A leucine on one of the target's helices sat in the middle of this binding site, touched by both chains of the starting antibody Fv. The target was a fungal-type protein kinase domain-containing protein from Hypholoma sublateritium, possibly just one domain of it. All structures here were modeled, so every effect on binding is a prediction.

Target: MVQLIGYRFNGPNLCRLAKGMVGQDCTVLLAALGLILEEFEERPDGFRIEAIPPPDNDPLAEDVNIIFVIWASSRREPIPFKKVRRLPRMQEAKDFLRDKGFPEIDQWRLIRTYLD

Starting Fv: VH: EVQLQESGPSLVKPSQTLSLTCSVTGDSITNDVWSWIRKFPGNKLEYMGYILNDGGTYYHPSLKSRISITRDTSKNQYYLQLNSVTTEDTATYYCASVEYGVWGAGTTVTVSS VL: DIVLTQSPATLSVTPGDSVSLSCRASQSVAYYLHWYQQKSHESPRLLIKYATKLDSGIPSRFSGSGSGTDFTLSINSVETEDFGMYFCQQVYRLPYTFGGGTKLEIK

Predicted complex (target, then binder):
């Protein structure tokens, strides 16, 4: 089990990320996921994404969800978001996402999720 | 109601080019991602590739040197071209929608002398 | 490529039986697994999307479960129209791949 902290992408934001990453104006979420996953397999900067389940207890939640990973650990104890926000990696992630079409990234909230 | 129908030759000689058409009704092909999938004798399925709603393509790495997927939005059709076929390309070929999960009925192509 | 292994290859049952079909992935595909039914001379029919979501118009006797690498399609009280081929597809990483299929046949 791995704890992940980062930004959730789904819905129109997933397609916008695909356009920013690979230049494809794709409106189909599953195809956007495929393009993004392929692009992140070969990145020299070490940025990582993971497919994650939709938010719990939301029948209207998007089916296709990823996390743009800022921090990961095998420890189950939750790390305070305050500590993650101070990492140099946090600013690197924001700069990257601004360049990929997310100038509003400072207004986004971090999420925590666990993968098996 | 999205429906897909494959058409093209049922017999192709080795070394020739296999060309198939998928005719789409019920939606514009600019609104989805469109696939070609084939089923070999013995029921093994292979995802061959797709064309995106903006015209970009993806091809299976094993086919990349000889496959082409194109479209004609005015006819609401998209196409498969597979060059330099061998008997190993004998299969039933399907077109399919990625978003709707709808497939055509399939067209069987035999590659034989 | 992600390999999907379906078992059993053939499942012989009487109408009214309940059955489970297995699909195992060589690496995690999270929830990005679809189930299809294909009867002789028909198009494949999408049953379950994203491991557990029943497609519109599919009878409630069909259900899907699992995540990661182990997935199950269940049919509660098999009906005569359910006999045919069933296959899983992962839609997580390109190239998308399919399982080898399970044939559901009358005893």
């Amino acid at each position: 089990m791995v704890q992940l902290i980062g930004y959730r992408f789904n819905g129109p934001n997933l397609c916008r990320l695909a356009k920013g990453m690979v230049g494809q104006d794709c409106t189909v979420l599953l195809a956007a996921l495929g393009l993004i996953l392929e692009e992140f397999e070969e990145r020299p900067d070490g940025f990582r994404i993971e497919a994650i389940p939709p938010p719990d207890n939301d029948p209207l939640a998007e089916d296709v969800n990823i996390i743009f990973v800022i921090w990961a650990s095998s420890r189950r104890e939750p790390i305070p978001f305050k500590k993650v926000r101070r990492l140099p990696r946090m600013q690197e992630a924001k700069d990257f996402l601004r360049d990929k079409g997310f100038p509003e990234i400072d207004q986004w909230r971090l999420i925590r999720t666990y993968l098996d | 109601e999205v429906q897909l129908q494959e058409s093209g030759p049922s017999l192709v000689k080795p070394s020739q080019t296999l060309s198939l058409t998928c005719s789409v009704t019920g939606d514009s092909i600019t609104n989805d991602v469109w696939s070609w999938i084939r089923k070999f004798p013995g029921n093994k399925l292979e995802y061959m590739g797709y064309i995106l709603n903006d015209g970009g393509t993806y091809y299976h790495p094993s086919l990349k040197s000889r496959i082409s997927i194109t479209r004609d939005t005015s006819k609401n059709q998209y196409y498969l071209q597979l060059n330099s076929v061998t008997t190993e390309d004998t299969a039933t070929y399907y077109c399919a929608s990625v978003e709707y999960g709808v497939w055509g009925a399939g067209t069987t192509v035999t590659v034989s002398s | 490529d992600i390999v999907l292994t379906q078992s059993p290859a053939t499942l012989s049952v009487t109408p009214g039986d309940s059955v489970s079909l297995s699909c195992r992935a060589s690496q995690s595909v999270a929830y990005y697994l679809h189930w299809y039914q294909q009867k002789s001379h028909e198009s494949p029919r999408l049953l379950i999307k994203y491991a557990t979501k029943l497609d519109s118009g599919i009878p409630s006797r069909f259900s899907g479960s699992g995540s990661g690498t182990d997935f199950t399609l269940s049919i509660n009280s098999v009906e005569t129209e359910d006999f045919g081929m069933y296959f899983c597809q992962q839609v997580y990483r390109l190239p998308y791949t399919f399982g080898g299929g399970t044939k559901l046949e009358i005893k």

Antibody residues are marked HC (heavy chain) or LC (light chain) and numbered sequentially along each chain. Unmarked residues, like that central Leu30, belong to the target. Each mutant was compared with the template, the best design up to that point.

## LC Tyr92→Phe

LC Tyr92→Phe left predicted affinity about level. Either ring in this CDR-L3 position rested against Leu37 and Ala51, so the hydroxyl seemed dispensable. The template kept its tyrosine.

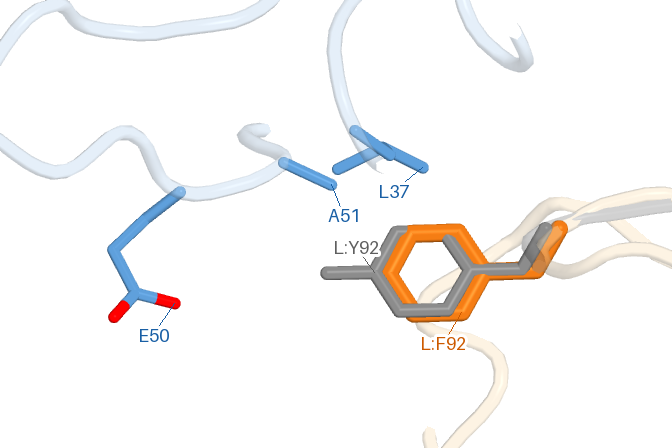
LC Tyr92→Phe beside target Leu37, Glu50 and Ala51, with the old side chain gray, the new one orange and the target's residues blue. Only one of the repeated predictions is pictured each time, with dashes for its possible hydrogen bonds; some don't hold up in repeat predictions, and the text doesn't count them.

## LC Tyr31→Phe

In CDR-L1, LC Tyr31→Phe made no appreciable difference to predicted binding. Phenylalanine preserved the contact with Pro53 and also reached Ile52, but the swap was not adopted.

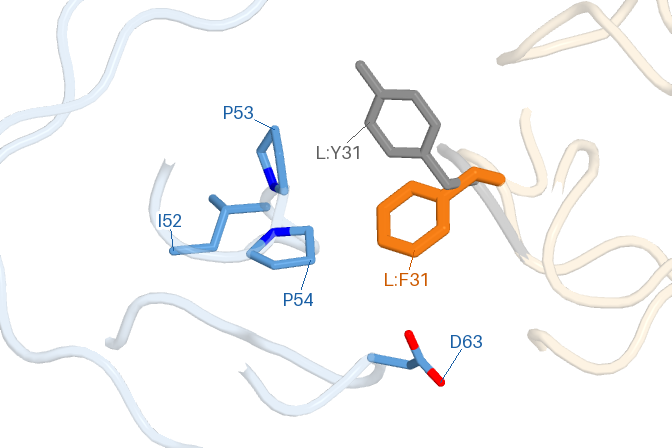
LC Tyr31→Phe with target Ile52, Pro53, Pro54 and Asp63.

## LC Tyr32→Asn

LC Tyr32→Asn was predicted to weaken binding severely. Tyrosine had lain against Leu30, Leu33, Ala51 and Val64 while hydrogen bonding to the Asn65 backbone. The mutant could not be placed reliably, and was dropped. A small, polar amide was probably a poor cover for this hydrophobic patch.

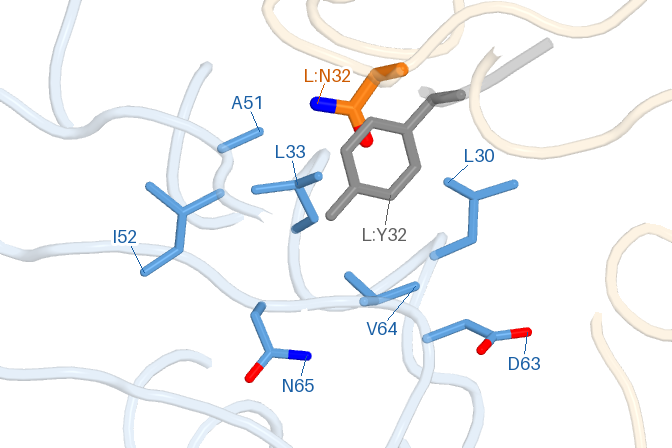
LC Tyr32→Asn near target Leu30, Leu33, Ala51, Val64 and Asn65.

## HC Asn53→Tyr

Predicted affinity fell steeply with HC Asn53→Tyr. This CDR-H2 asparagine had hydrogen bonded to both the side chain and backbone of Thr27. With tyrosine, no trustworthy binding mode emerged, perhaps because the ring was too large to sit against that loop. Asparagine stayed.

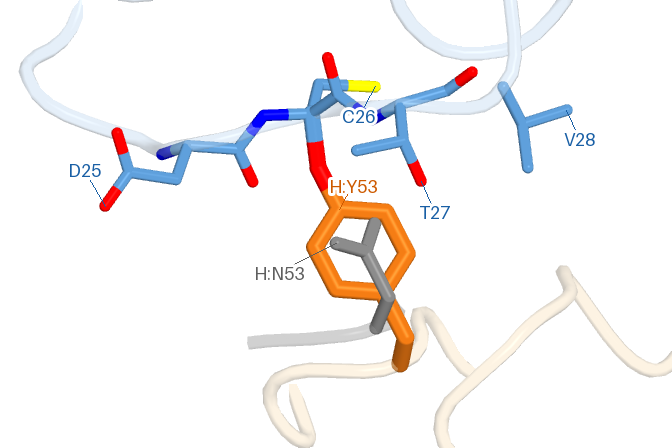
HC Asn53→Tyr beside the target loop from Asp25 to Val28.

## LC Leu94→Arg

LC Leu94→Arg was predicted to strengthen binding. Arginine retained leucine's contact with Gly34 and added a salt bridge to Glu38, its long chain apparently suited to lying across the helix and delivering a charge beyond it. Elsewhere, LC Tyr31 gained a hydrogen bond to the Asn65 backbone, and HC Val33 lost touch with Ala31. This mutant became the template.

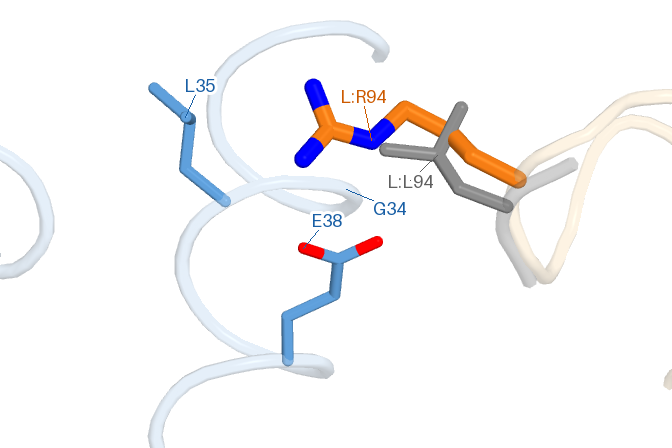
LC Leu94→Arg with target Gly34, Leu35 and Glu38.

## LC Arg94→Ser

LC Arg94→Ser was predicted to destabilize the complex greatly, leaving its geometry uncertain. Serine is too short and uncharged to replace the bridge to Glu38. Yet leucine had managed without that bridge, so the loss of bulk over Gly34 probably mattered too. The template held on to arginine.

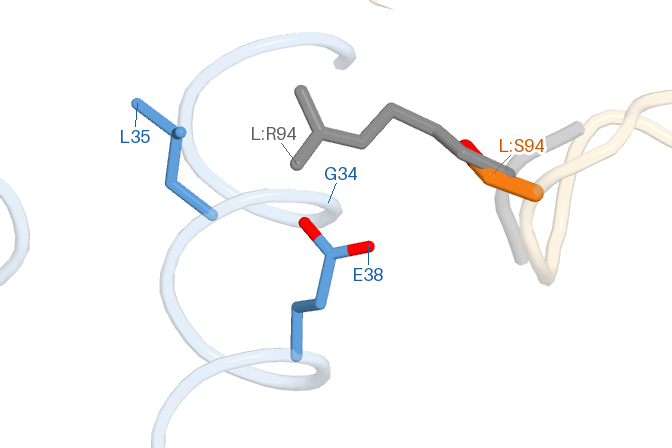
LC Arg94→Ser with target Gly34, Leu35 and Glu38.

## LC Tyr32→Arg

With LC Tyr32→Arg, predicted affinity fell sharply, and the models offered no dependable arrangement. Arginine had length to spare, but would presumably have put a charge among Leu30, Leu33 and Val64, where the ring had been. It was discarded.

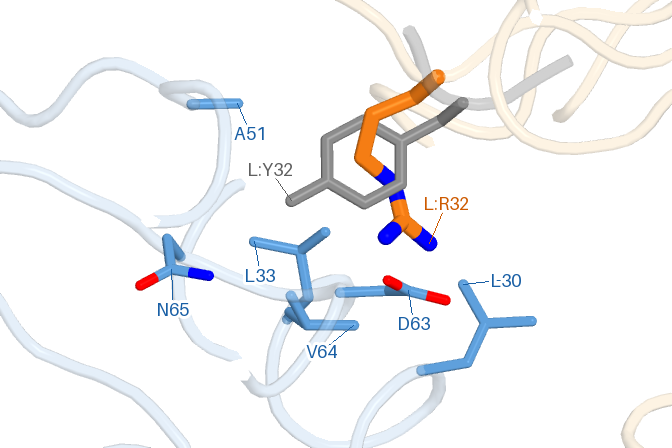
LC Tyr32→Arg near target Leu30, Leu33, Ala51, Val64 and Asn65.

## LC Tyr31→Ser

LC Tyr31→Ser was predicted to weaken binding drastically. In this template, the tyrosine touched Ile52, Pro53, Pro54 and Asp63 and hydrogen bonded to the backbones of Ile52, Asp63 and Asn65. The serine mutant had no convincing fit and was set aside. Since phenylalanine had been tolerated earlier, losing the ring was the likelier problem.

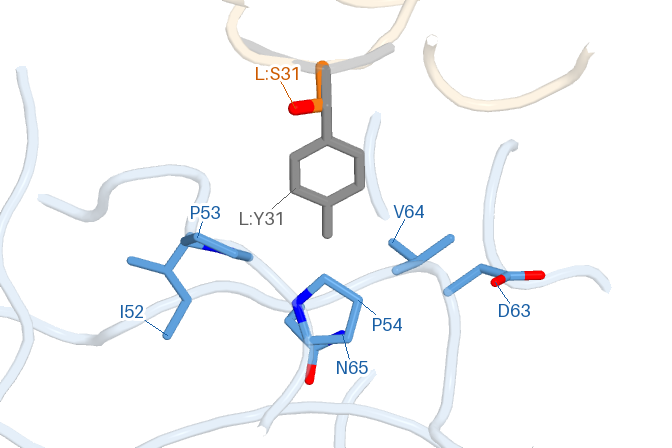
LC Tyr31→Ser laid onto the template's pose, with target Ile52 to Pro54 and Asp63 to Asn65.

## LC Tyr32→Phe

Predicted affinity rose with LC Tyr32→Phe. The ring still met Leu30, Leu33, Ala51 and Val64, although the hydrogen bond to Asn65 disappeared and LC Tyr31 slipped off Pro53 and Pro54. Those contacts alone did not explain a gain, but burying the hydroxyl may have cost more than its bond repaid. The swap joined LC Arg94 in the template.

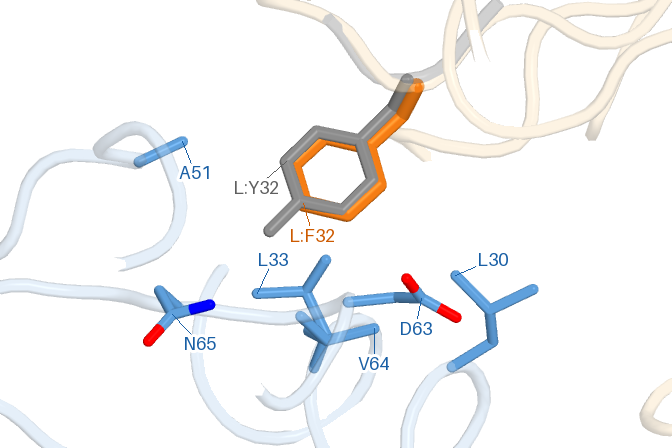
LC Tyr32→Phe near target Leu30, Leu33, Ala51, Val64 and Asn65.

## LC Tyr92→Asn

LC Tyr92→Asn was predicted to destabilize the complex substantially. Asparagine only grazed Leu37 and no longer reached Ala51. LC Phe32 picked up Leu37, but both it and LC Tyr50 lost Leu30, and a salt bridge from LC Arg93 to Glu41 did not compensate. The ring, which was retained, probably helped seat its neighbors as well as covering the target.

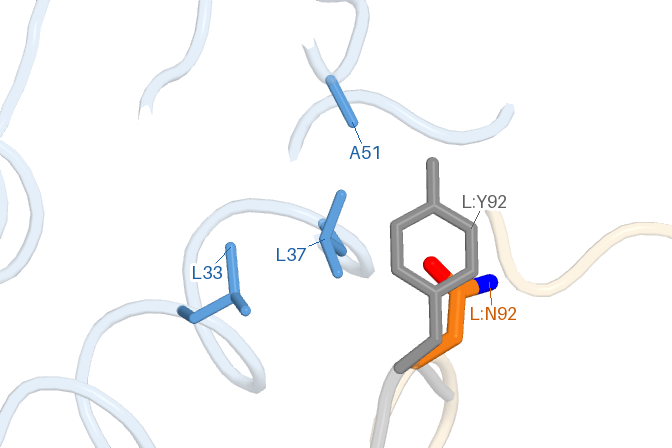
LC Tyr92→Asn with target Leu33, Leu37 and Ala51.

## HC Val33→Met

Predicted binding held steady after HC Val33→Met in CDR-H1. Methionine kept Val28 and extended to Ala31, which HC Leu52 now touched too. However, HC Val98 and LC Tyr50 came away from Leu30, possibly cancelling any benefit. Valine remained.

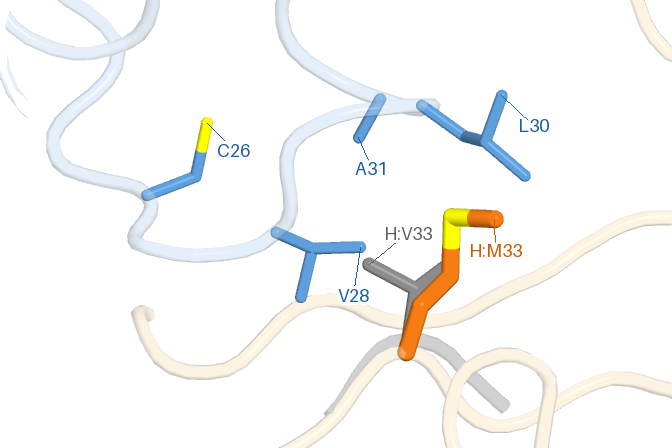
HC Val33→Met with target Cys26, Val28, Leu30 and Ala31.

## HC Asn53→Asp

HC Asn53→Asp neither raised nor lowered predicted affinity noticeably. Aspartate, nearly the same shape, preserved the hydrogen bonds to Thr27 and the contact with Cys26, though it packed less against Thr27. The template was unchanged.

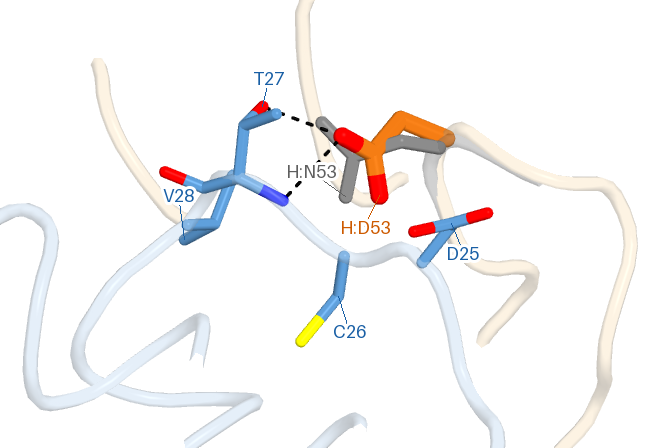
HC Asn53→Asp beside target Asp25 to Val28.

## HC Val98→Pro

In CDR-H3, HC Val98→Pro was predicted to weaken binding. Valine had nestled against Val28 and Leu30, whereas proline made no lasting contact, and its rigid backbone may have reshaped the loop. LC Tyr50 also lost Leu30. New contacts from HC Tyr50 to Ala31 and HC Leu52 to Cys26 were not enough, and the swap was rejected.

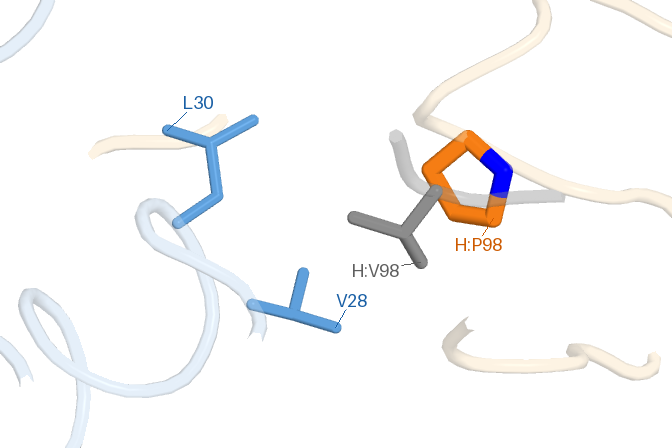
HC Val98→Pro with target Val28 and Leu30.

## HC Asn53→His

HC Asn53→His left the complex about as stable as before in the predictions. Histidine gave up Thr27, hydrogen bonded to the Asp25 backbone instead, and lay against Asp25 and Cys26, while HC Asp54 stopped packing against Asp25. The loop evidently offered more than one workable polar partner. Asparagine was kept.

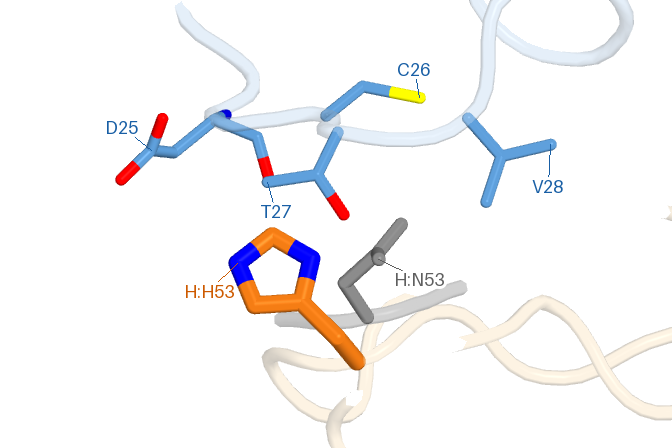
HC Asn53→His beside target Asp25 to Val28.

## LC Tyr96→Trp

LC Tyr96→Trp was predicted to stabilize the complex. This CDR-L3 tyrosine had only brushed Leu30, whereas tryptophan's larger ring system settled against it, probably burying more of the leucine. The swap was carried forward.

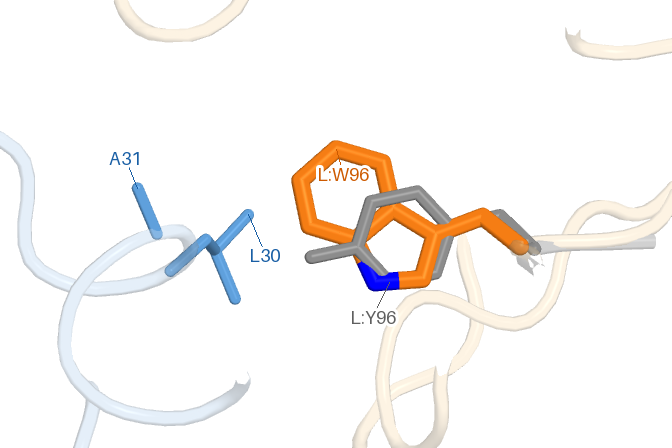
LC Tyr96→Trp with target Leu30 and Ala31.

## What this target wants

The best design combined LC Leu94→Arg + LC Tyr32→Phe + LC Tyr96→Trp. Its interface was modeled with confidence, and it was predicted to bind far more strongly than the starting Fv.

Final Fv: VH: EVQLQESGPSLVKPSQTLSLTCSVTGDSITNDVWSWIRKFPGNKLEYMGYILNDGGTYYHPSLKSRISITRDTSKNQYYLQLNSVTTEDTATYYCASVEYGVWGAGTTVTVSS VL: DIVLTQSPATLSVTPGDSVSLSCRASQSVAYFLHWYQQKSHESPRLLIKYATKLDSGIPSRFSGSGSGTDFTLSINSVETEDFGMYFCQQVYRRPWTFGGGTKLEIK

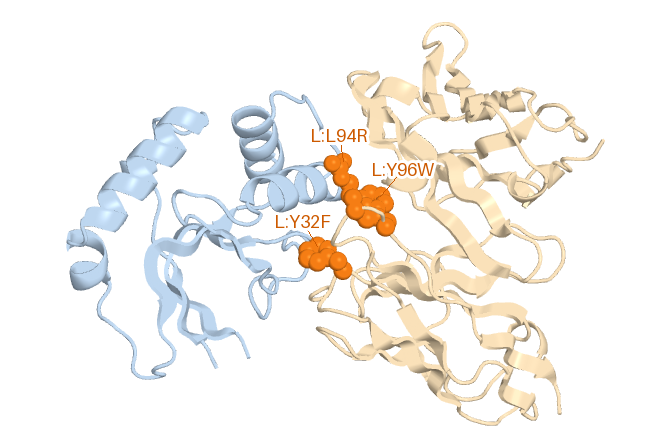
The final complex, with the target pale blue, the Fv pale orange and the side chains that differ from the start as orange spheres.

Above all, the predictions favored hydrophobic enclosure of Leu30, provided by LC Phe32, LC Tyr50, LC Val91, LC Trp96 and HC Val98. Phenylalanine did best at LC 32, and tryptophan beat tyrosine at LC 96. Rings were also preferred at LC 31, against the Ile52 to Pro54 loop, and at LC 92, over Leu37 and Ala51, with the hydroxyl apparently optional when tested.

Charge was favored where it had an acidic partner: LC Arg94 reached across Gly34 to Glu38, and LC Lys53, never varied, paired with Asp63. At HC 53, the models accepted a modestly sized polar residue (asparagine, aspartate or histidine) that could hydrogen bond to the loop around Thr27.

The predictions argued against small polar residues at LC 31, 32, 92 and 94, arginine at LC 32, tyrosine at HC 53 and proline at HC 98.